Shaping a minibinder for an ACT domain-containing protein

A protein surface that mixes greasy side chains with polar groups poses a double problem: a partner must cover the former without burying the latter unpaired. The target here, an ACT domain-containing protein from Verrucomicrobiota, presents such a mixture across helix, strand and loop. Every structure and every effect on binding below is a computer model's judgment of the interface, not a measurement.

Target sequence: MTVTEDVSKRRDFVRQFSVMMPNRVGAFSSLSNLLSRREIDVIGLSVQDSRDATVARLIVNDPDGAEELFMEQGIAYTLSELLVVKMKECGDLKKCLNKLYEAETNLDYAFSLMVQHQGHALLALFLEDCEFGASILNRAGLTVVYEDELLR

Starting minibinder, 63 residues: SDAFNELVRLAEEHGDLAVVANGLSLALFLGDGEEIEFEFDEDTSVTISLDSERGRPRIRIRR

In silico complex, binder last:
């Protein structure tokens, strides 16, 4: 048993699954049901609709289990890292965005998770460099949440 | 109850999945007594509020 293994996991950024689904009724519902049967909770969801396809961006409380499920079911997906920030006070959203802008860090997209952490809302950010983004936000007094804090 | 899965099914049937996903995320910022409501048709609506004890959305489906 090693304590260093646990510390390493605390530094992992949050995994997001991107799943491209055809615009067919029931496509995402079937995926949601499969996750539910494995007792995997969706804790973040962002959906991008287009004429030809829907992209579901998922954060789950068991990413290893979800990846196994997707591979077993032949579900095509990609993985991304997200920087997750705790919204503790009024104005934290504005501070977060301003600090990233001042540091010239491109923010591709953001969305709120569907769970709180220690009573606070969580904002997920897609950035090119999560390590740099985390450094900027921590120096500004914001709290970064890592993947091991969101697992079941 | 699988309220989340039923909400997803309703939203997908009505082409509202993106809007509903946004509503679920926004629910984390709701105060006491505040709700977000989705009306899918004359007979079906959904309200979303904050379950502050569990720190997650509370979903109520009305048919």
């Amino acid at each position: 048993m090693t304590v260093t293994e646990d510390v390493s996991k605390r530094r992992d950024f949050v995994r997001q699954f991107s799943v491209m689904m055809p615009n067919r009724v029931g496509a995402f519902s079937s995926l949601s049901n499969l996750l539910s049967r494995r007792e995997i909770d969706v804790i973040g969801l962002s959906v991008q609709d287009s004429r030809d396809a829907t992209v579901a961006r998922l954060i789950v409380n068991d990413p290893d289990g979800a990846e196994e499920l997707f591979m077993e079911q032949g579900i095509a997906y990609t993985l991304s890292e997200l920087l997750v920030v705790k919204m503790k006070e009024c104005g934290d959203l504005k501070k977060c965005l301003n600090k990233l802008y001042e540091a010239e860090t491109n923010l591709d997209y953001a969305f709120s998770l569907m769970v709180q952490h220690q009573g606070h809302a969580l904002l997920a950010l897609f950035l090119e460099d999560c390590e740099f983004g985390a450094s900027i936000l921590n120096r500004a007094g914001l709290t970064v949440v890592y993947e091991d804090e969101l697992l079941r | 109850s699988d309220a989340f899965n039923e909400l997803v099914r309703l939203a997908e049937e009505h082409g509202d999945l993106a809007v509903v996903a946004n509503g679920l995320s926004l629910a984390l910022f709701l105060g006491d007594g505040e709700e977000i409501e989705f009306e899918f048709d004359e007979d079906t609506s959904v309200t979303i509020s904050l379950d502050s004890e569990r720190g997650r959305p509370r979903i109520r489906i009305r048919r």

Each round applies its swaps to the template, the best design so far. The first template is the starting binder, which has no reliable predicted position on the target.

1. Problem: What happens when L17Q and L24V replace two leucines in the binder's second helix? Solution: Predicted binding is reduced, and the template stays. Neither design docks convincingly, so lost hydrophobic surface is only a possible cause, and neither swap can be blamed alone.

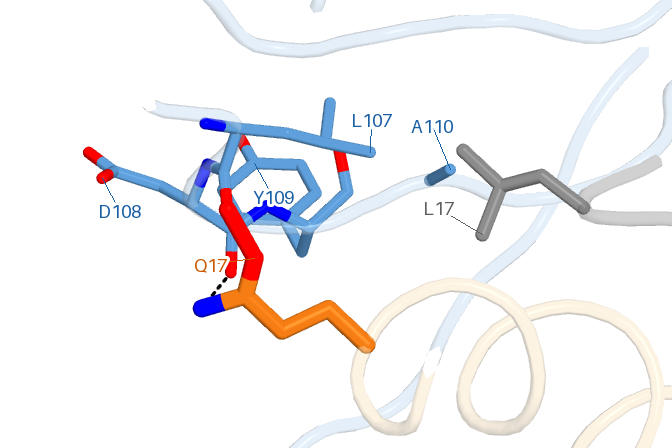
L17Q with the old binder laid onto the new pose, showing the old side chain in gray, the new in orange, and target Leu107 to Ala110 in blue. In every panel, a dashed line is a polar contact in that particular model; a bond that most other predictions lack is treated as absent in the text.

2. Problem: How does the binder fare with E13L in helix 1 and L28K in helix 2? Solution: It is a poorer predicted binder, so both are dropped. One swap removes a charge and the other adds one, but without a settled pose, contacts explain neither.

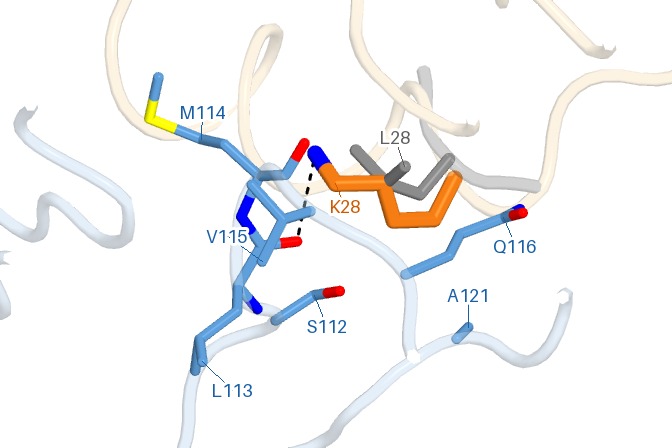
L28K beside target Ser112 to Gln116 and Ala121.

3. Problem: What does E12P do in helix 1? Solution: It is predicted to be damaging and is discarded. Placement remains uncertain, though proline lacks a backbone NH and may disturb the helix as well as removing a carboxylate.

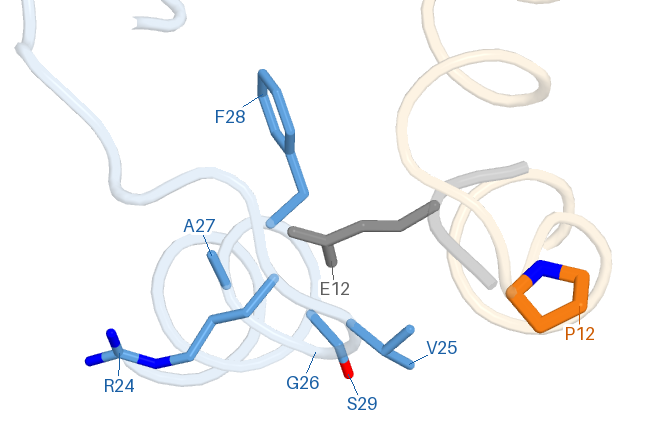
E12P with target Arg24 to Ser29.

4. Problem: What follows from P57R in the binder's third strand? Solution: The variant is inferior by the score and is set aside. A compact ring becomes a long, charged chain, with no dependable complex to show why that matters.

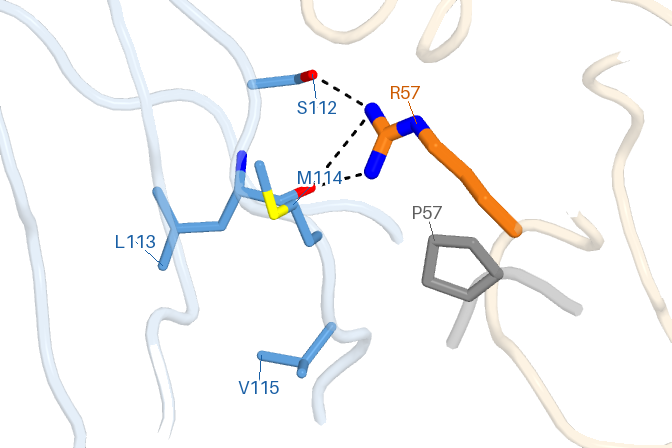
P57R near target Ser112 to Val115.

5. Problem: How does F4A, trimming a helix 1 side chain to a methyl, turn out? Solution: It is computed to be unfavorable, leaving the template unchanged. The aromatic ring may supply useful nonpolar bulk, although neither design is placed securely.

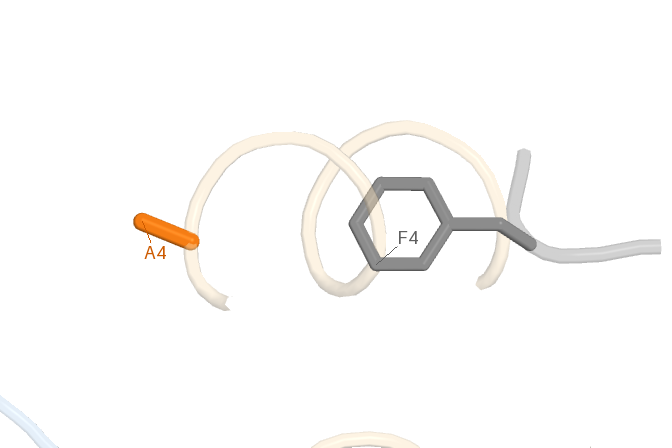
F4A with the old binder laid onto the new pose and no target residue close enough to draw.

6. Problem: What comes of adding a methyl to strand 3 with G55A? Solution: Predicted binding falls, so glycine stays. Docking is still unresolved, but this position may need backbone angles that glycine reaches most easily.

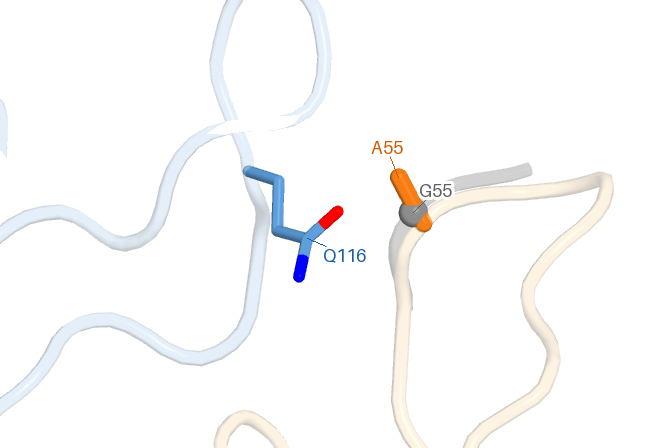
G55A next to target Gln116.

7. Problem: What about F4Y in helix 1 together with L50I in strand 2? Solution: The pair is predicted to be damaging and is not kept. One adds a hydroxyl and the other moves a branch point, and the uncertain poses cannot say which matters.

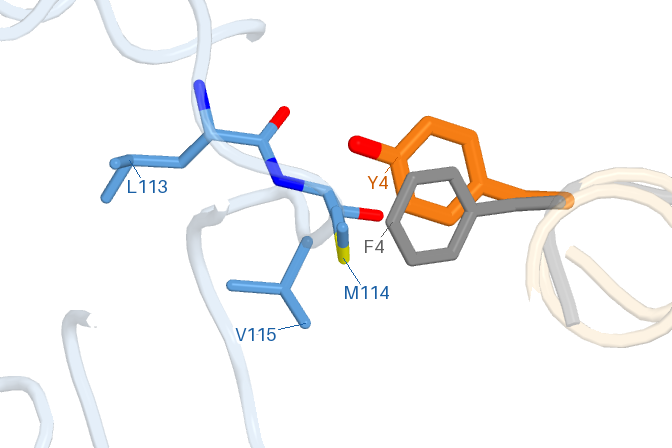
F4Y with target Leu113, Met114 and Val115, the old binder laid onto the new pose.

8. Problem: How does strand 3 take a small polar side chain, G55S? Solution: This is a poorer predicted binder, and the template stands. No trustworthy contacts emerge, but the result matches that of alanine, suggesting a preference for no side chain.

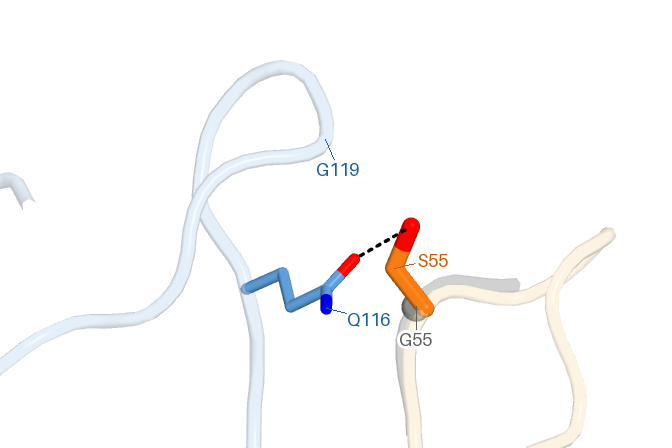
G55S alongside target Gln116 and Gly119.

9. Problem: What is the effect of F4N, placing an amide in helix 1? Solution: It is computed to be unfavorable and is dropped. The binder still lacks a clear position, though alanine and asparagine together suggest that a large nonpolar residue suits position 4.

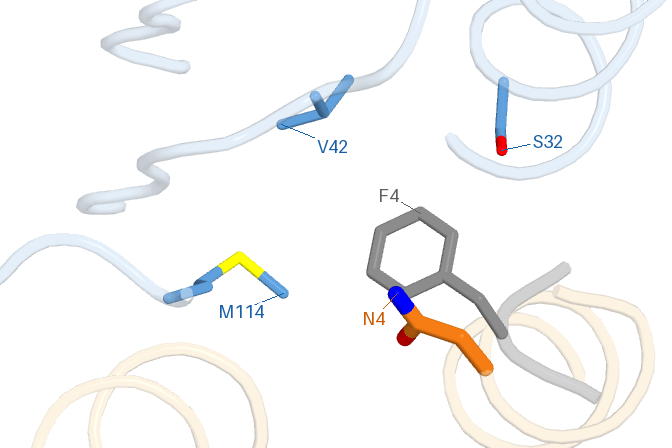
F4N with target Ser32, Val42 and Met114.

10. Problem: What happens when N5Q lengthens a helix 1 side chain by one methylene? Solution: Predicted binding is improved, and this becomes the template. A confident pose now appears, with binder Gln5 resting against Ser32 on a target helix and hydrogen bonding to it. The extra reach plausibly lets the amide meet that serine.

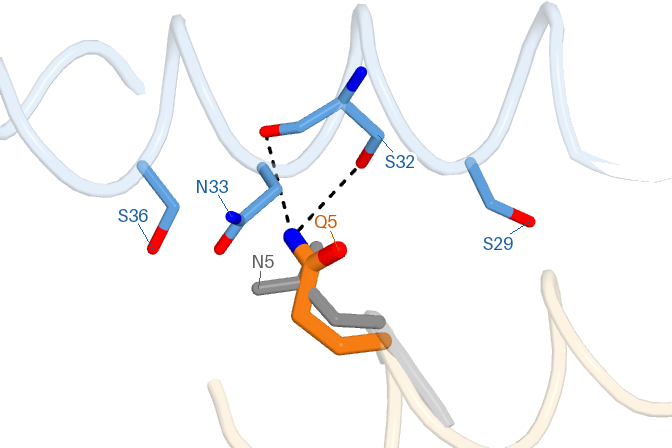
N5Q beside target Ser29, Ser32, Asn33 and Ser36.

11. Problem: How does helix 2 respond to L24M and F29M? Solution: Predicted binding is sharply reduced, and neither is kept. In the template, binder Leu24 touches target Met114, while binder Phe29 lies against target Ser112 and Ala121. With both methionines the pose becomes uncertain. Flexible chains may fill these spaces less well, though either swap could be responsible.

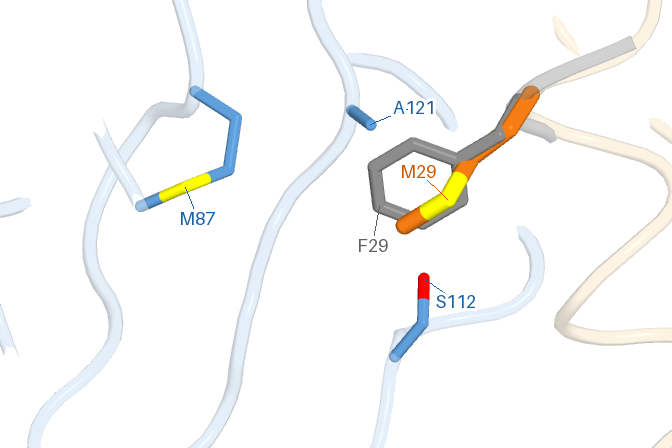
F29M among target Met87, Ser112 and Ala121.

12. Problem: What does an aromatic ring in strand 3, G55F, bring? Solution: It is predicted to be severely damaging, so glycine remains. Binder Gly55 shares a backbone-to-backbone hydrogen bond with target Gln116, whereas the variant has no reliable placement. Since alanine and serine also lose, any side chain may crowd or strain this stretch.

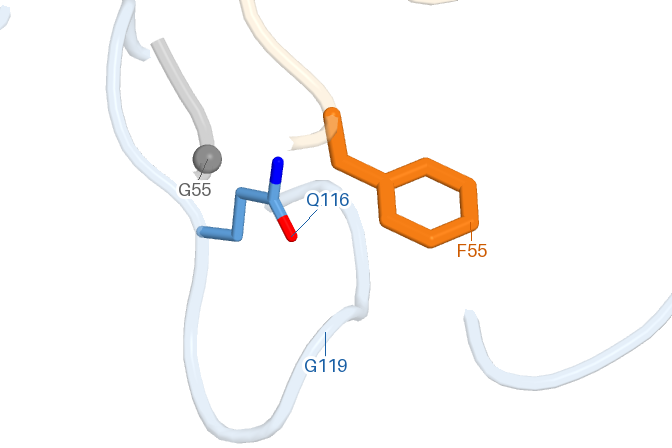
G55F near target Gln116 and Gly119.

13. Problem: How does S25T, which retains a hydroxyl in helix 2, compare? Solution: It is inferior by the score and is discarded. Binder Ser25 sits against target Ser112 and hydrogen bonds to its backbone, but with threonine the docking turns doubtful. The added methyl may lack room.

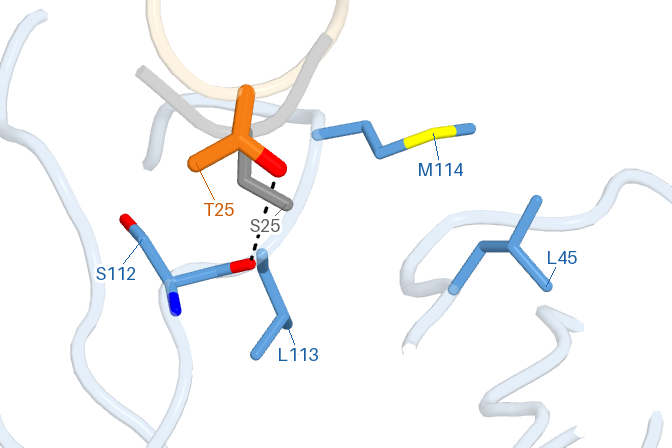
S25T with target Leu45 and Ser112 to Met114.

14. Problem: What results from L28M, an unbranched replacement in helix 2? Solution: The design is a far better predicted binder and becomes the template. Binder Leu28 contacts the target loop from Leu113 to Gln116, with a hydrogen bond from its backbone to Gln116. Met28 keeps the packing on Met114, Val115 and Gln116 but loses Leu113 and that bond. These contacts do not explain so large a gain, though methionine may follow the loop's shape more comfortably.

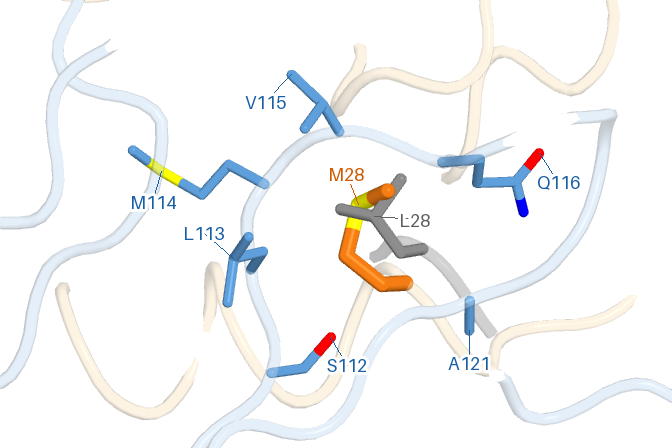
L28M against target Ser112 to Gln116 and Ala121.

15. Problem: What do A21W and F29N do together in helix 2? Solution: They are computed to be strongly unfavorable and are dropped. In the template, binder Ala21 meets target Leu45 and Val47, and binder Phe29 meets target Met87 and Ala121. The variant no longer docks convincingly. Tryptophan may be too bulky, or asparagine too polar for its greasy neighbors, and this round cannot separate the two.

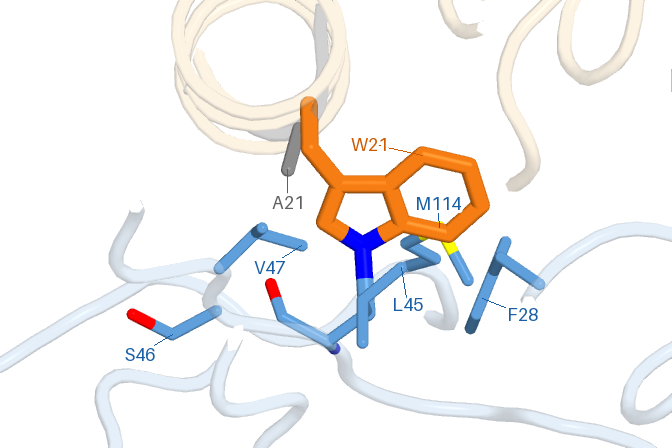
A21W with target Phe28, Leu45, Ser46, Val47 and Met114.

16. Problem: How does L50N, making a strand 2 position polar, fare? Solution: Predicted binding is reduced, so leucine stays. Either residue only grazes target Gln116, and the backbones of binder Ser25 and Met28 even gain hydrogen bonds to target Ser112 and Gln116, respectively. The contacts leave the loss unexplained, but leucine may support the binder's own fold.

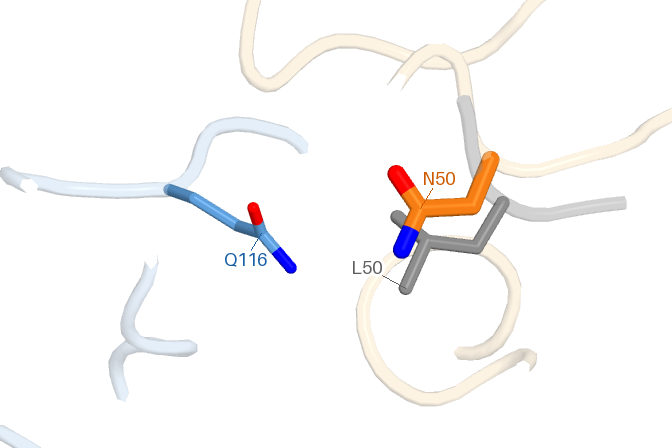
L50N beside target Gln116.

17. Problem: What follows when S25G in helix 2 and V46A in strand 2 shrink two residues? Solution: The pair is predicted to be advantageous and is carried forward. Binder Ser25 packs against target Ser112 and bonds to its backbone, whereas Gly25 bonds to Ser112 through its own backbone. Binder position 46 has no lasting target contact before or after. Elsewhere, binder Met28 gains a backbone hydrogen bond to target Gln116 and contact with Ala121, binder Leu50 settles against Gln116, and binder Phe4 leaves target Val42. Glycine may permit a closer approach, consistent with threonine's loss, but neither swap is tested alone.

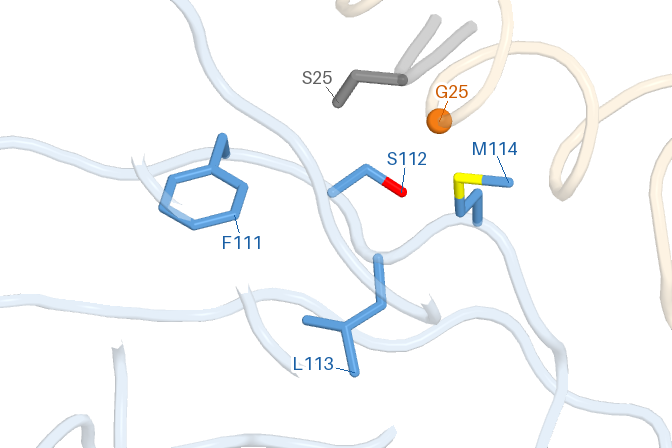
S25G next to target Phe111 to Met114.

The best design overall carries N5Q, S25G, L28M and V46A. It is a far better predicted binder than the start, with a confidently modelled interface.

Final sequence: SDAFQELVRLAEEHGDLAVVANGLGLAMFLGDGEEIEFEFDEDTSATISLDSERGRPRIRIRR

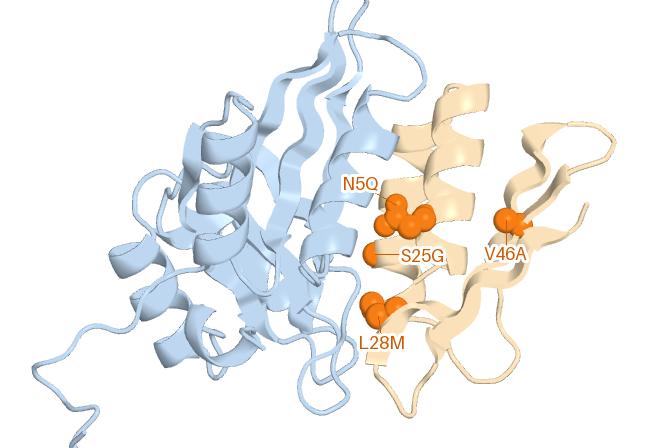
The whole final complex, with the target pale blue, the binder pale orange, and side chains that differ from the start as orange spheres.

What does this target want? The predictions favor nonpolar cover over its Ser112 to Gln116 stretch. Binder Phe4, Leu24, Met28 and Pro57 gather around target Met114, with methionine preferred to leucine at 28, while binder Phe29 covers target Met87 and Ala121. A second greasy patch, target Phe28, Leu45 and Val47, takes the aliphatic binder residues Val8, Leu17, Ala18 and Ala21.

Polar groups complete the modelled fit. Binder Glu12 hydrogen bonds to the target backbone from Gly26 to Ser29, binder Gln5 reaches target Ser32, and binder Arg56 forms a salt bridge with target Asp41. Binder glycines at 25 and 55 offer their backbones to target Ser112 and Gln116.

The predictions disfavor side chains at binder position 55, threonine at 25, proline at 12, arginine at 57, asparagine at 50, and small or polar replacements for Phe4. Bulk at 21, charge at 28 and the replacements tried at 17, 24 and 29 also look risky, although that evidence comes only from paired swaps.